A tryptophan stood on a helix of the target, a U-box domain-containing protein from Pentapetalae, beside loops that mixed nonpolar side chains with exposed backbone. The binder addressing this site was an antibody Fv. Every structure and every change in binding described here was predicted, not measured.

Target sequence: MDDIEVPTYFICPISLQIMKDPVTAATGITYDRESIEHWLLTCKNTTCPVTQQPLPPDSDLTPNHTLRRLIQAWCIDNASLGVDRIPIDPETFPRQIPFL

Starting design: VH: EVQLQESGPSLVKPSQTLSLTCSVTGDSISGIAWSWIRKFPGNKLEYMGYINSSGDTYYHPSLKSRISITRDTSKNQHYLQLSSVTTEDTATYYCANGIMVYWGEGTLVTVSA VL: DIVLTQSPATLSVTPGDSVSLSCRASQSVDDFLHWYQQKSHESPRLLIKYTDFLLSGIPSRFSGSGSGTDFTLSINSVETEDFGMYFCQQTYSRRRTFGGGTKLEIK

Predicted complex (target, then binder):
Amino acid sequence: MDDIEVPTYFICPISLQIMKDPVTAATGITYDRESIEHWLLTCKNTTCPVTQQPLPPDSDLTPNHTLRRLIQAWCIDNASLGVDRIPIDPETFPRQIPFL
Amino acid sequence: EVQLQESGPSLVKPSQTLSLTCSVTGDSISGIAWSWIRKFPGNKLEYMGYINSSGDTYYHPSLKSRISITRDTSKNQHYLQLSSVTTEDTATYYCANGIMVYWGEGTLVTVSA
Amino acid sequence: DIVLTQSPATLSVTPGDSVSLSCRASQSVDDFLHWYQQKSHESPRLLIKYTDFLLSGIPSRFSGSGSGTDFTLSINSVETEDFGMYFCQQTYSRRRTFGGGTKLEIK
């Protein structure tokens, strides 16, 4: 009956789900990309959900690759407790092998 | 503006189920998590649990056998059910969004024979 | 559960005084400590998120500090509208808990 203790660092403040693609807004707050994009673009909000400070809809959302790796590792380590994996970041740089 | 309003009976008898509705206006509840909190006499606050944006729930372990949080996105509402109540469940009940910036006005529920 | 102990339980002050409210956690909560104000007949109002992030629309006389187990809410030059209850909350665990509160009242 035990609840799994998910680190709060891994939880999106908007959705309260484990983040699949953590991105940091200009306010310094990290969200799941899907959630903050829904908030800004679909719901047409103009503020950071947590701080209520202005957050322009065209502001950059900076990927947090280290946090993504930590979340992925945690999910793998806890798979035996029923924790689902988040999507593995696909290989995005096939090197310009001279084809070598 | 986002507004939340709790509704439901203000008096419930012991052993019955307490049922509350949170109605949200000014924004859709889709894609956002929602929480229930209660305040006991004597100013003690207790976090009861949440429903996340995918519909999965988390409940405080002390309530897990008696609590249900659900939602209906077509009505823009989420719900709290607490079964087998006792006088110790007398409290003011609040709904809030998952980041707890937006709160309802609260509704006092008295459990009394 | 992570226990949050607030002190003092009651703080009687005159408007214009500067005050500090304490919240101590039974174990580290890193910076996942938040402050709420609740006035009579009102819902809780979030003042500060993550120890020291002041929410938009909250007066700058409010500030937060601390880390780990010891946290402080400071009010510089208390105004008459500031009287009420103050609660700390931790979200380090999914078993979110609140402190017992500090009542700020007029002397």
């Amino acid at each position: 009956m035990d609840d799994i203790e998910v680190p709060t660092y891994f939880i999106c403040p908007i959705s309260l789900q484990i983040m699949k693609d953590p991105v940091t807004a200009a306010t310094g707050i990290t969200y799941d990309r899907e959630s903050i994009e829904h908030w800004l673009l679909t719901c047409k909000n103009t503020t950071c959900p947590v701080t209520q400070q202005p957050l322009p809809p065209d502001s950059d959302l900076t990927p947090n690759h280290t946090l993504r790796r930590l979340i992925q590792a945690w999910c793998i380590d806890n798979a035996s407790l029923g924790v689902d994996r988040i999507p593995i970041d696909p290989e995005t740089f096939p090197r310009q092998i001279p084809f070598l | 503006e986002v507004q939340l309003q709790e509704s439901g009976p203000s008096l419930v008898k012991p052993s019955q189920t307490l049922s509350l509705t949170c109605s949200v206006t000014g924004d859709s509840i889709s894609g956002i998590a929602w929480s229930w909190i209660r305040k006991f006499p004597g100013n003690k606050l207790e976090y009861m649990g949440y429903i996340n944006s995918s519909g999965d729930t988390y409940y405080h372990p002390s309530l897990k056998s008696r609590i249900s949080i659900t939602r209906d996105t077509s009505k823009n509402q989420h719900y709290l059910q607490l079964s087998s109540v006792t006088t110790e469940d007398t409290a003011t009940y609040y709904c809030a969004n998952g980041i707890m910036v937006y709160w309802g006005e609260g509704t006092l529920v008295t459990v009394s024979a | 559960d992570i226990v949050l102990t607030q002190s003092p339980a009651t703080l009687s002050v005159t408007p214009g005084d500067s005050v500090s409210l304490s919240c101590r956690a039974s174990q580290s909560v890193d910076d996942f400590l938040h402050w709420y104000q609740q006035k009579s007949h009102e819902s809780p109002r979030l003042l500060i998120k993550y120890t020291d992030f002041l929410l938009s629309g909250i007066p700058s006389r409010f500030s937060g500090s601390g880390s780990g187990t010891d946290f402080t809410l400071s009010i510089n030059s208390v105004e008459t509208e500031d009287f009420g209850m103050y609660f700390c909350q931790q979200t380090y665990s999914r078993r979110r808990t609140f402190g017992g509160g500090t009542k700020l009242e007029i002397k």

Numbering is sequential along each chain, with H: and L: marking the heavy and light chains and target residues left unprefixed. At the start, the tryptophan, W39, lay against H:I32 and H:Y102. H:A33 and H:S53 hydrogen-bonded to the backbone of I14 and S15, while the light chain covered T8, Y9, I29 and the loop around T51.

The first step modeled H:N52L, L:Y92F and L:S93Y, and they appeared to impair binding severely. H:N52 had rested against L16 and Q17, while the two CDR-L3 residues had only grazed T8 and E5. The variant could not be placed reliably on the target, and no single mutation could be blamed. The starting design was kept.

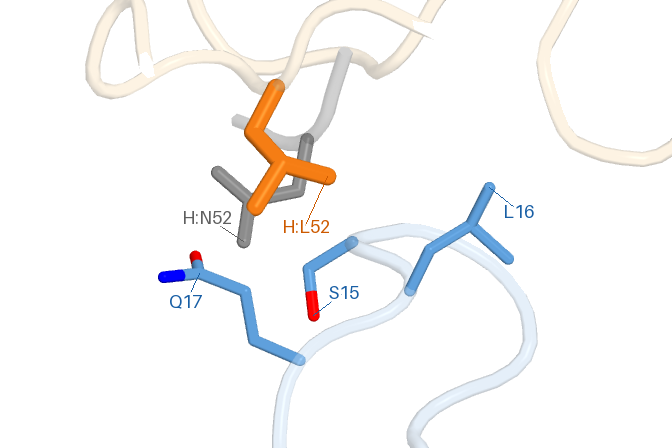
H:N52L beside S15, L16 and Q17, with the old side chain gray, the new one orange and target residues blue. Throughout, dashed lines are the polar contacts of just the one model drawn; a bond that most other predictions lack is treated as absent in the text.

It seemed that H:A33D, H:I99D and L:Y92N left predicted affinity far lower, and they were discarded. H:A33 had nestled against S15 and L16, and H:I99 against P13, P49 and V50. No dependable structure emerged, but carboxylates in these largely nonpolar settings would probably have lost water without finding compensating partners.

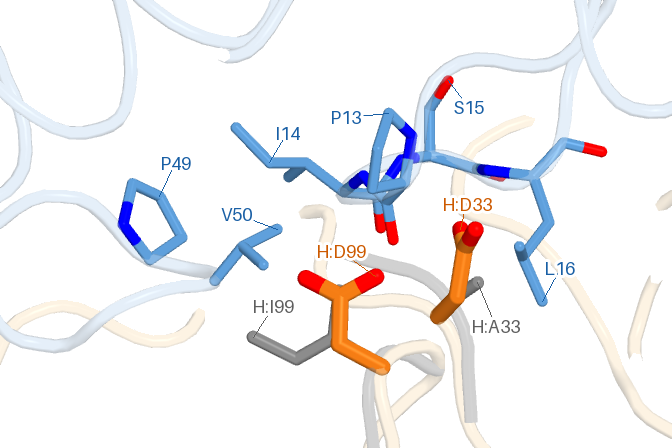
H:I99D and H:A33D laid onto the earlier pose, near P13 to L16, P49 and V50.

When L:F53Y was introduced into the starting design, predicted binding held about steady. The CDR-L2 ring still lay on I29 and now also reached T51, and a salt bridge appeared between H:K64 and D2. These extra contacts brought no clear advantage, and the phenylalanine stayed.

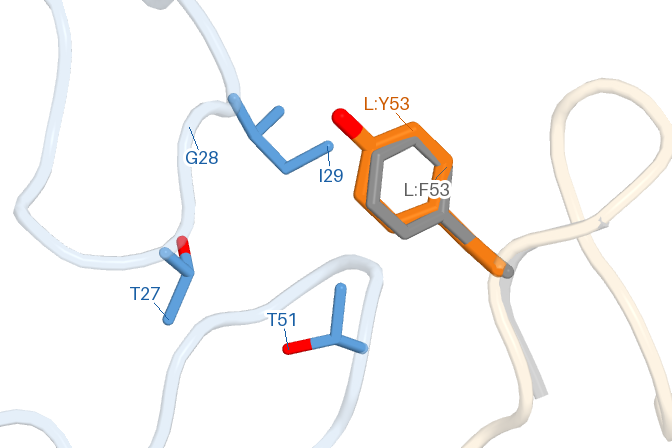
L:F53Y beside T27, G28, I29 and T51.

With H:I99V and L:R95P engineered in, the target was expected to find the binder a tighter partner. The shorter CDR-H3 side chain kept P13 and P49 but gave up V50. Neither residue at L:95 touched the target consistently, although neighboring L:R94 gained contact with E5, perhaps because proline reshaped the loop. The contacts did not settle which mutation helped, and both passed into the best design so far.

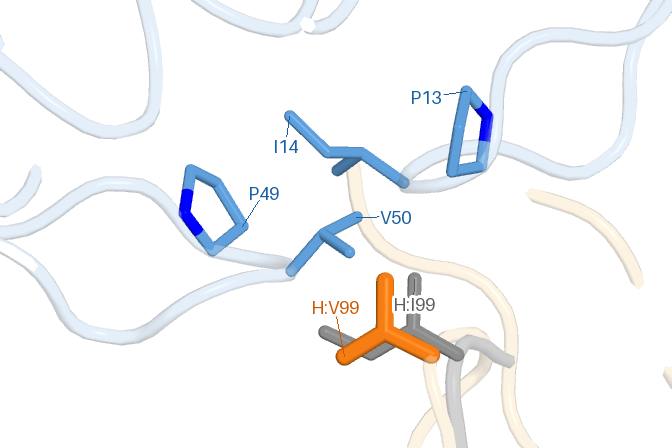
H:I99V among P13, I14, P49 and V50.

The form carrying H:Y50F and L:F32M was computed to grip the target far less tightly and was dropped. H:F50 still met L16, and L:M32 still met T8 and Y9, while H:K64 lost a salt bridge to D3. The local contacts explained little, though a flexible methionine may have matched Y9 less well than a flat ring.

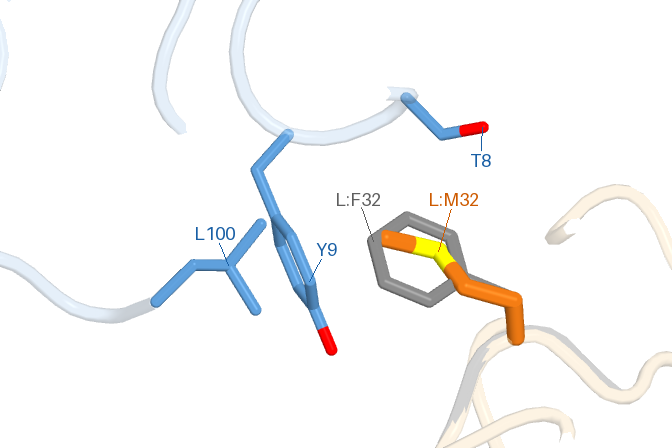
L:F32M beside target residues T8, Y9 and L100.

The next step modeled H:I32F alone, and it appeared to enhance binding greatly. In the best design so far, this CDR-H1 isoleucine had touched only W39, whereas phenylalanine spanned I14, H38, W39 and C43. The broad ring presumably filled the space between loop and helix more completely. Elsewhere, L:L54 gained a backbone hydrogen bond to Q53, and H:V99 lost P49. The mutation was carried forward.

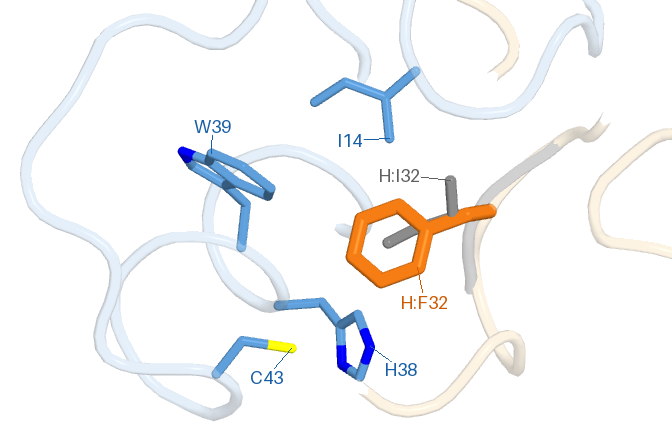
H:I32F among I14, H38, W39 and C43.

Together, H:D27S, H:Y50R and L:S56G seemed to leave predicted affinity much lower, and none was kept. H:D27 had touched C43, H:Y50 had covered L16, and L:S56 had bonded to the T51 backbone while lying against Q52 and Q53. The new arrangement was uncertain. A charge beside L16 and a slacker CDR-L2 backbone were both plausible costs.

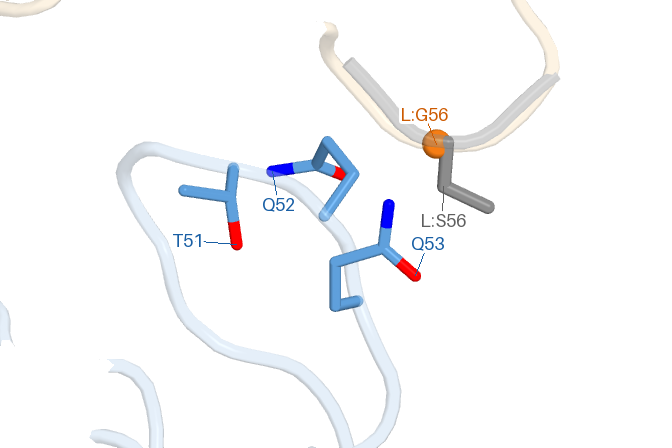
L:S56G laid onto the earlier pose, beside T51, Q52 and Q53.

When H:A33L was introduced into the best design so far, predicted binding declined sharply, and the complex could no longer be modeled with confidence. Alanine had sat against S15 and L16 while its backbone bonded to that of I14. So close an approach probably left no room for leucine, and alanine was retained.

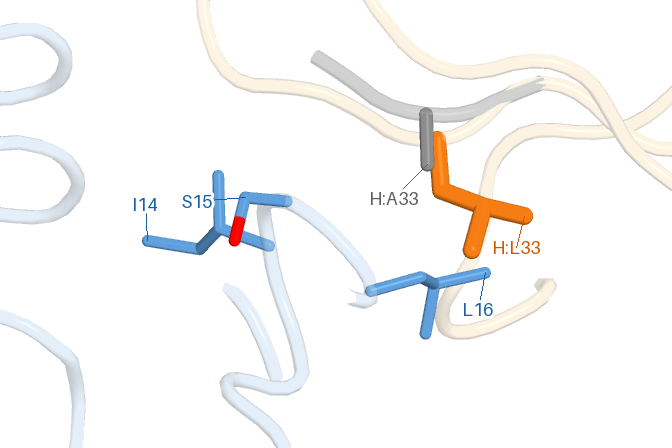
H:A33L laid onto the earlier pose, beside I14, S15 and L16.

With L:Y92A built in, the target was expected to find an essentially unchanged partner. The hydrogen bond to T8 came from the binder's backbone and survived removal of the ring, suggesting that the side chain contributed little. The mutation was not adopted.

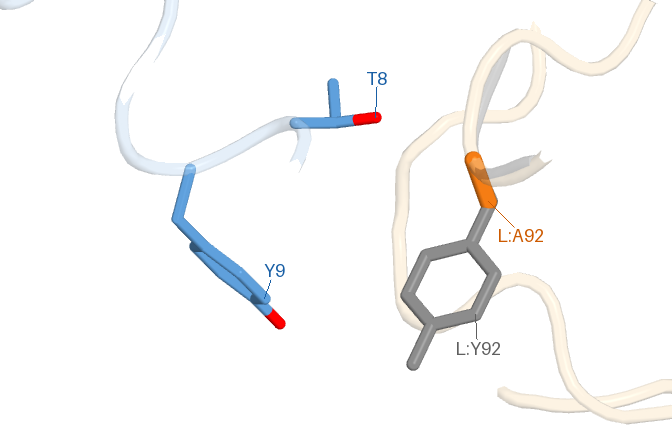
L:Y92A beside T8 and Y9.

The form with H:F32I and L:S56T was predicted to hold the target much less tightly and was set aside. Isoleucine kept W39 but surrendered I14, H38 and C43. Threonine preserved the T51 backbone bond and added one to the Q52 backbone, but both it and L:L54 lost Q53. New contacts from H:V99 to P49 and L:S93 to E5 did not compensate. Given the earlier effect of H:I32F alone, the reversal was the likelier cause.

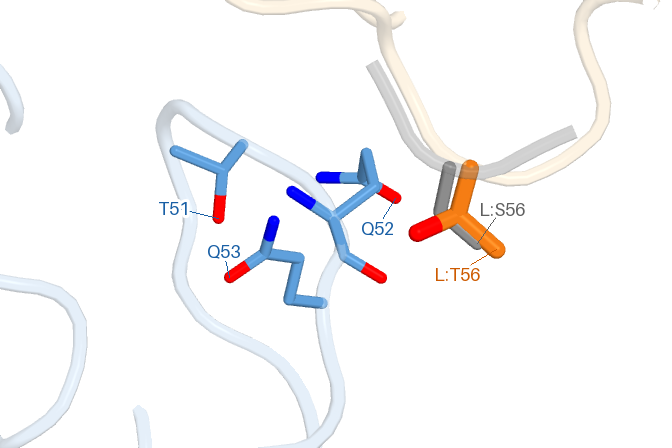
L:S56T beside T51, Q52 and Q53.

Modeled next were H:V101N, L:F53M and L:T91D, which appeared to enhance binding. Valine had leaned on Q52, whereas asparagine hydrogen-bonded to the backbone of P49 and V50, a natural use for an amide beside an exposed loop. Methionine touched both I29 and T51, where phenylalanine had by then touched only T51, and L:D91 kept the backbone bond to T8.

Nearby, H:V99 replaced L:Y50 against V50, L:S93 bonded to E5, and L:R94 exchanged packing against E5 for a bond to the I4 backbone. No mutation could be credited separately, and all three entered the best design so far.

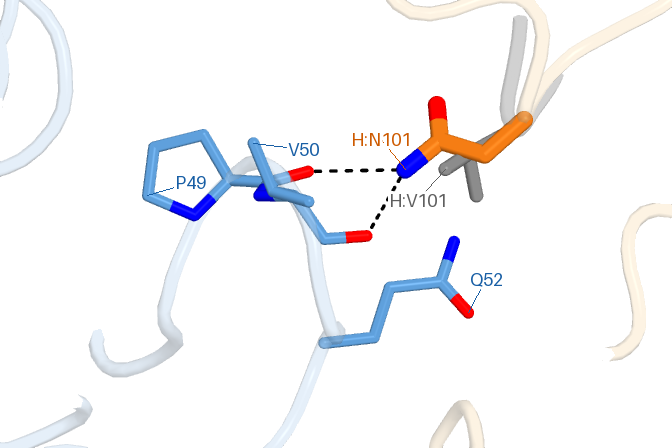
H:V101N beside P49, V50 and Q52.

The pair H:A33L and L:L55A seemed to leave computed affinity far lower, with no trustworthy placement, and was rejected. Shortening L:L55 might have uncovered T51, but H:A33L had already done comparable harm alone, so crowding near I14 to L16 could have accounted for the result.

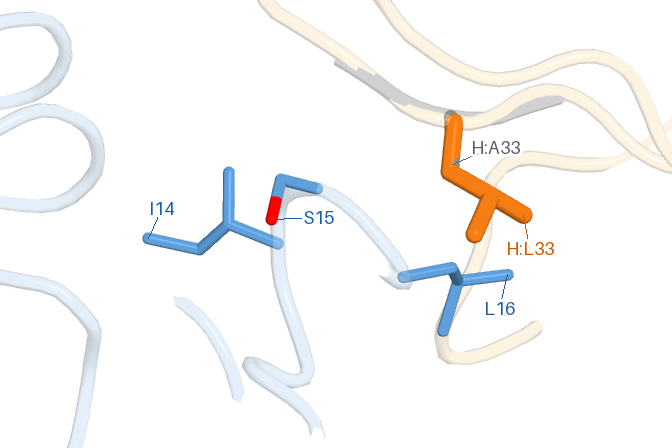
H:A33L from the paired mutations, laid onto the earlier pose near I14, S15 and L16.

When L:L55M and L:R94L were introduced, predicted binding stayed about level. Methionine extended the contact with T51 to V50 and Q52, while L:L94 kept the backbone bond to E5 but lost arginine's bond to I4. H:D27 gained a bond to N45, H:K64 lost D2, and L:M53 lost T51. Gains and losses may have canceled, and neither mutation was kept.

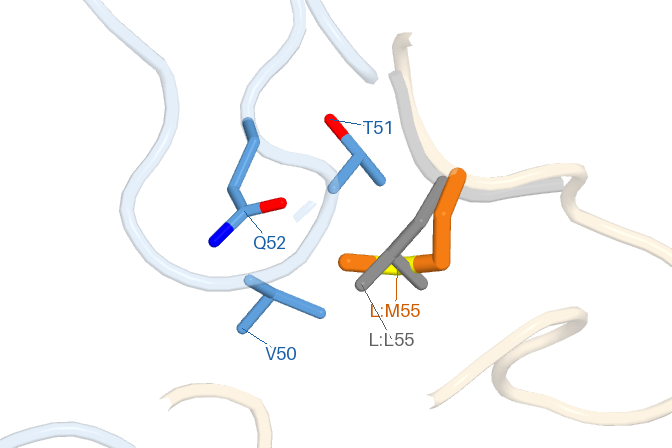
L:L55M beside V50, T51 and Q52.

With H:S53A and H:Y102R engineered in, the binder was expected to be much the same partner, and the pair was not adopted. Alanine kept the backbone pairing with S15 and bonded to Q17 through its own backbone, so the serine hydroxyl seemed dispensable. Arginine only brushed Q52, to which tyrosine had hydrogen-bonded.

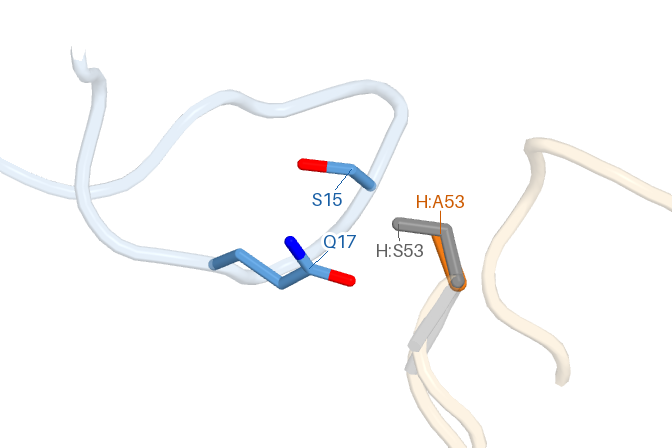
H:S53A beside S15 and Q17.

The form bearing H:D27Q, H:N52F and L:R94H was predicted to grip less tightly and was discarded. Glutamine met W39 instead of C43, phenylalanine remained against L16 and Q17, and histidine lay against E5, keeping that backbone bond but losing the one to I4. Links from H:K64 to D2, L:M53 to T51 and L:L54 to Q53 also vanished, although L:D30 gained packing against Y9. The scattered losses suggested a shifted fit without identifying its cause.

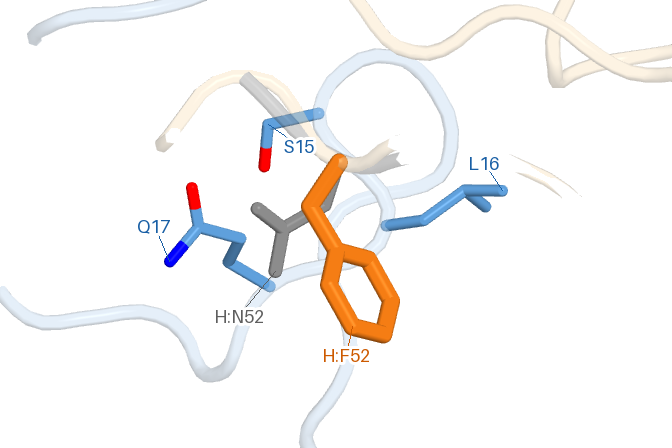
H:N52F beside S15, L16 and Q17.

The best design overall carried H:I32F, H:I99V, H:V101N, L:F53M, L:T91D and L:R95P. It was predicted to bind far better than the start, with a confidently modeled interface.

Final design: VH: EVQLQESGPSLVKPSQTLSLTCSVTGDSISGFAWSWIRKFPGNKLEYMGYINSSGDTYYHPSLKSRISITRDTSKNQHYLQLSSVTTEDTATYYCANGVMNYWGEGTLVTVSA VL: DIVLTQSPATLSVTPGDSVSLSCRASQSVDDFLHWYQQKSHESPRLLIKYTDMLLSGIPSRFSGSGSGTDFTLSINSVETEDFGMYFCQQDYSRPRTFGGGTKLEIK

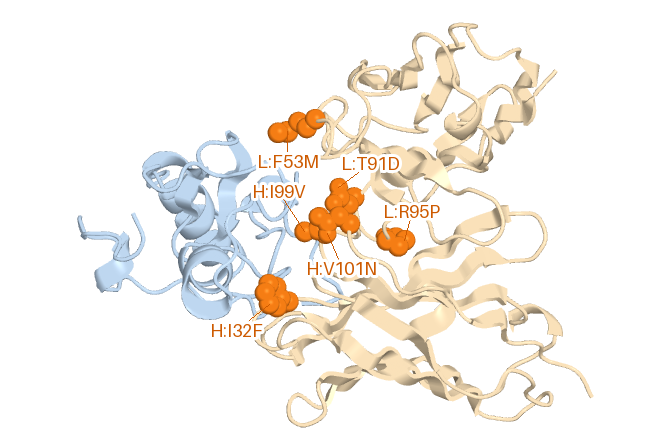
The whole final complex, with the target pale blue, the binder pale orange and side chains that differ from the start as orange spheres.

Against this target, the predictions most clearly favored an aromatic ring at H:32, spanning I14, H38, W39 and C43, next to a small residue at H:33 that let the backbones meet. On evidence from combined mutations, they also favored a compact nonpolar side chain at H:99, an amide at H:101 facing the backbone of P49 and V50, and methionine at L:53 over I29 and T51. Backbone bonds from H:53, L:56 and L:92 tied down S15, T51 and T8, and alanine sufficed at H:53 and L:92.

The clearest things to avoid were bulk at H:33 and loss of the ring at H:32. Less certainly, the predictions disfavored acidic residues at H:33 and H:99, large nonpolar residues at H:52, and replacement of H:Y50, L:F32 or L:S56. Extra contacts around T51 were not in themselves enough to improve predicted binding.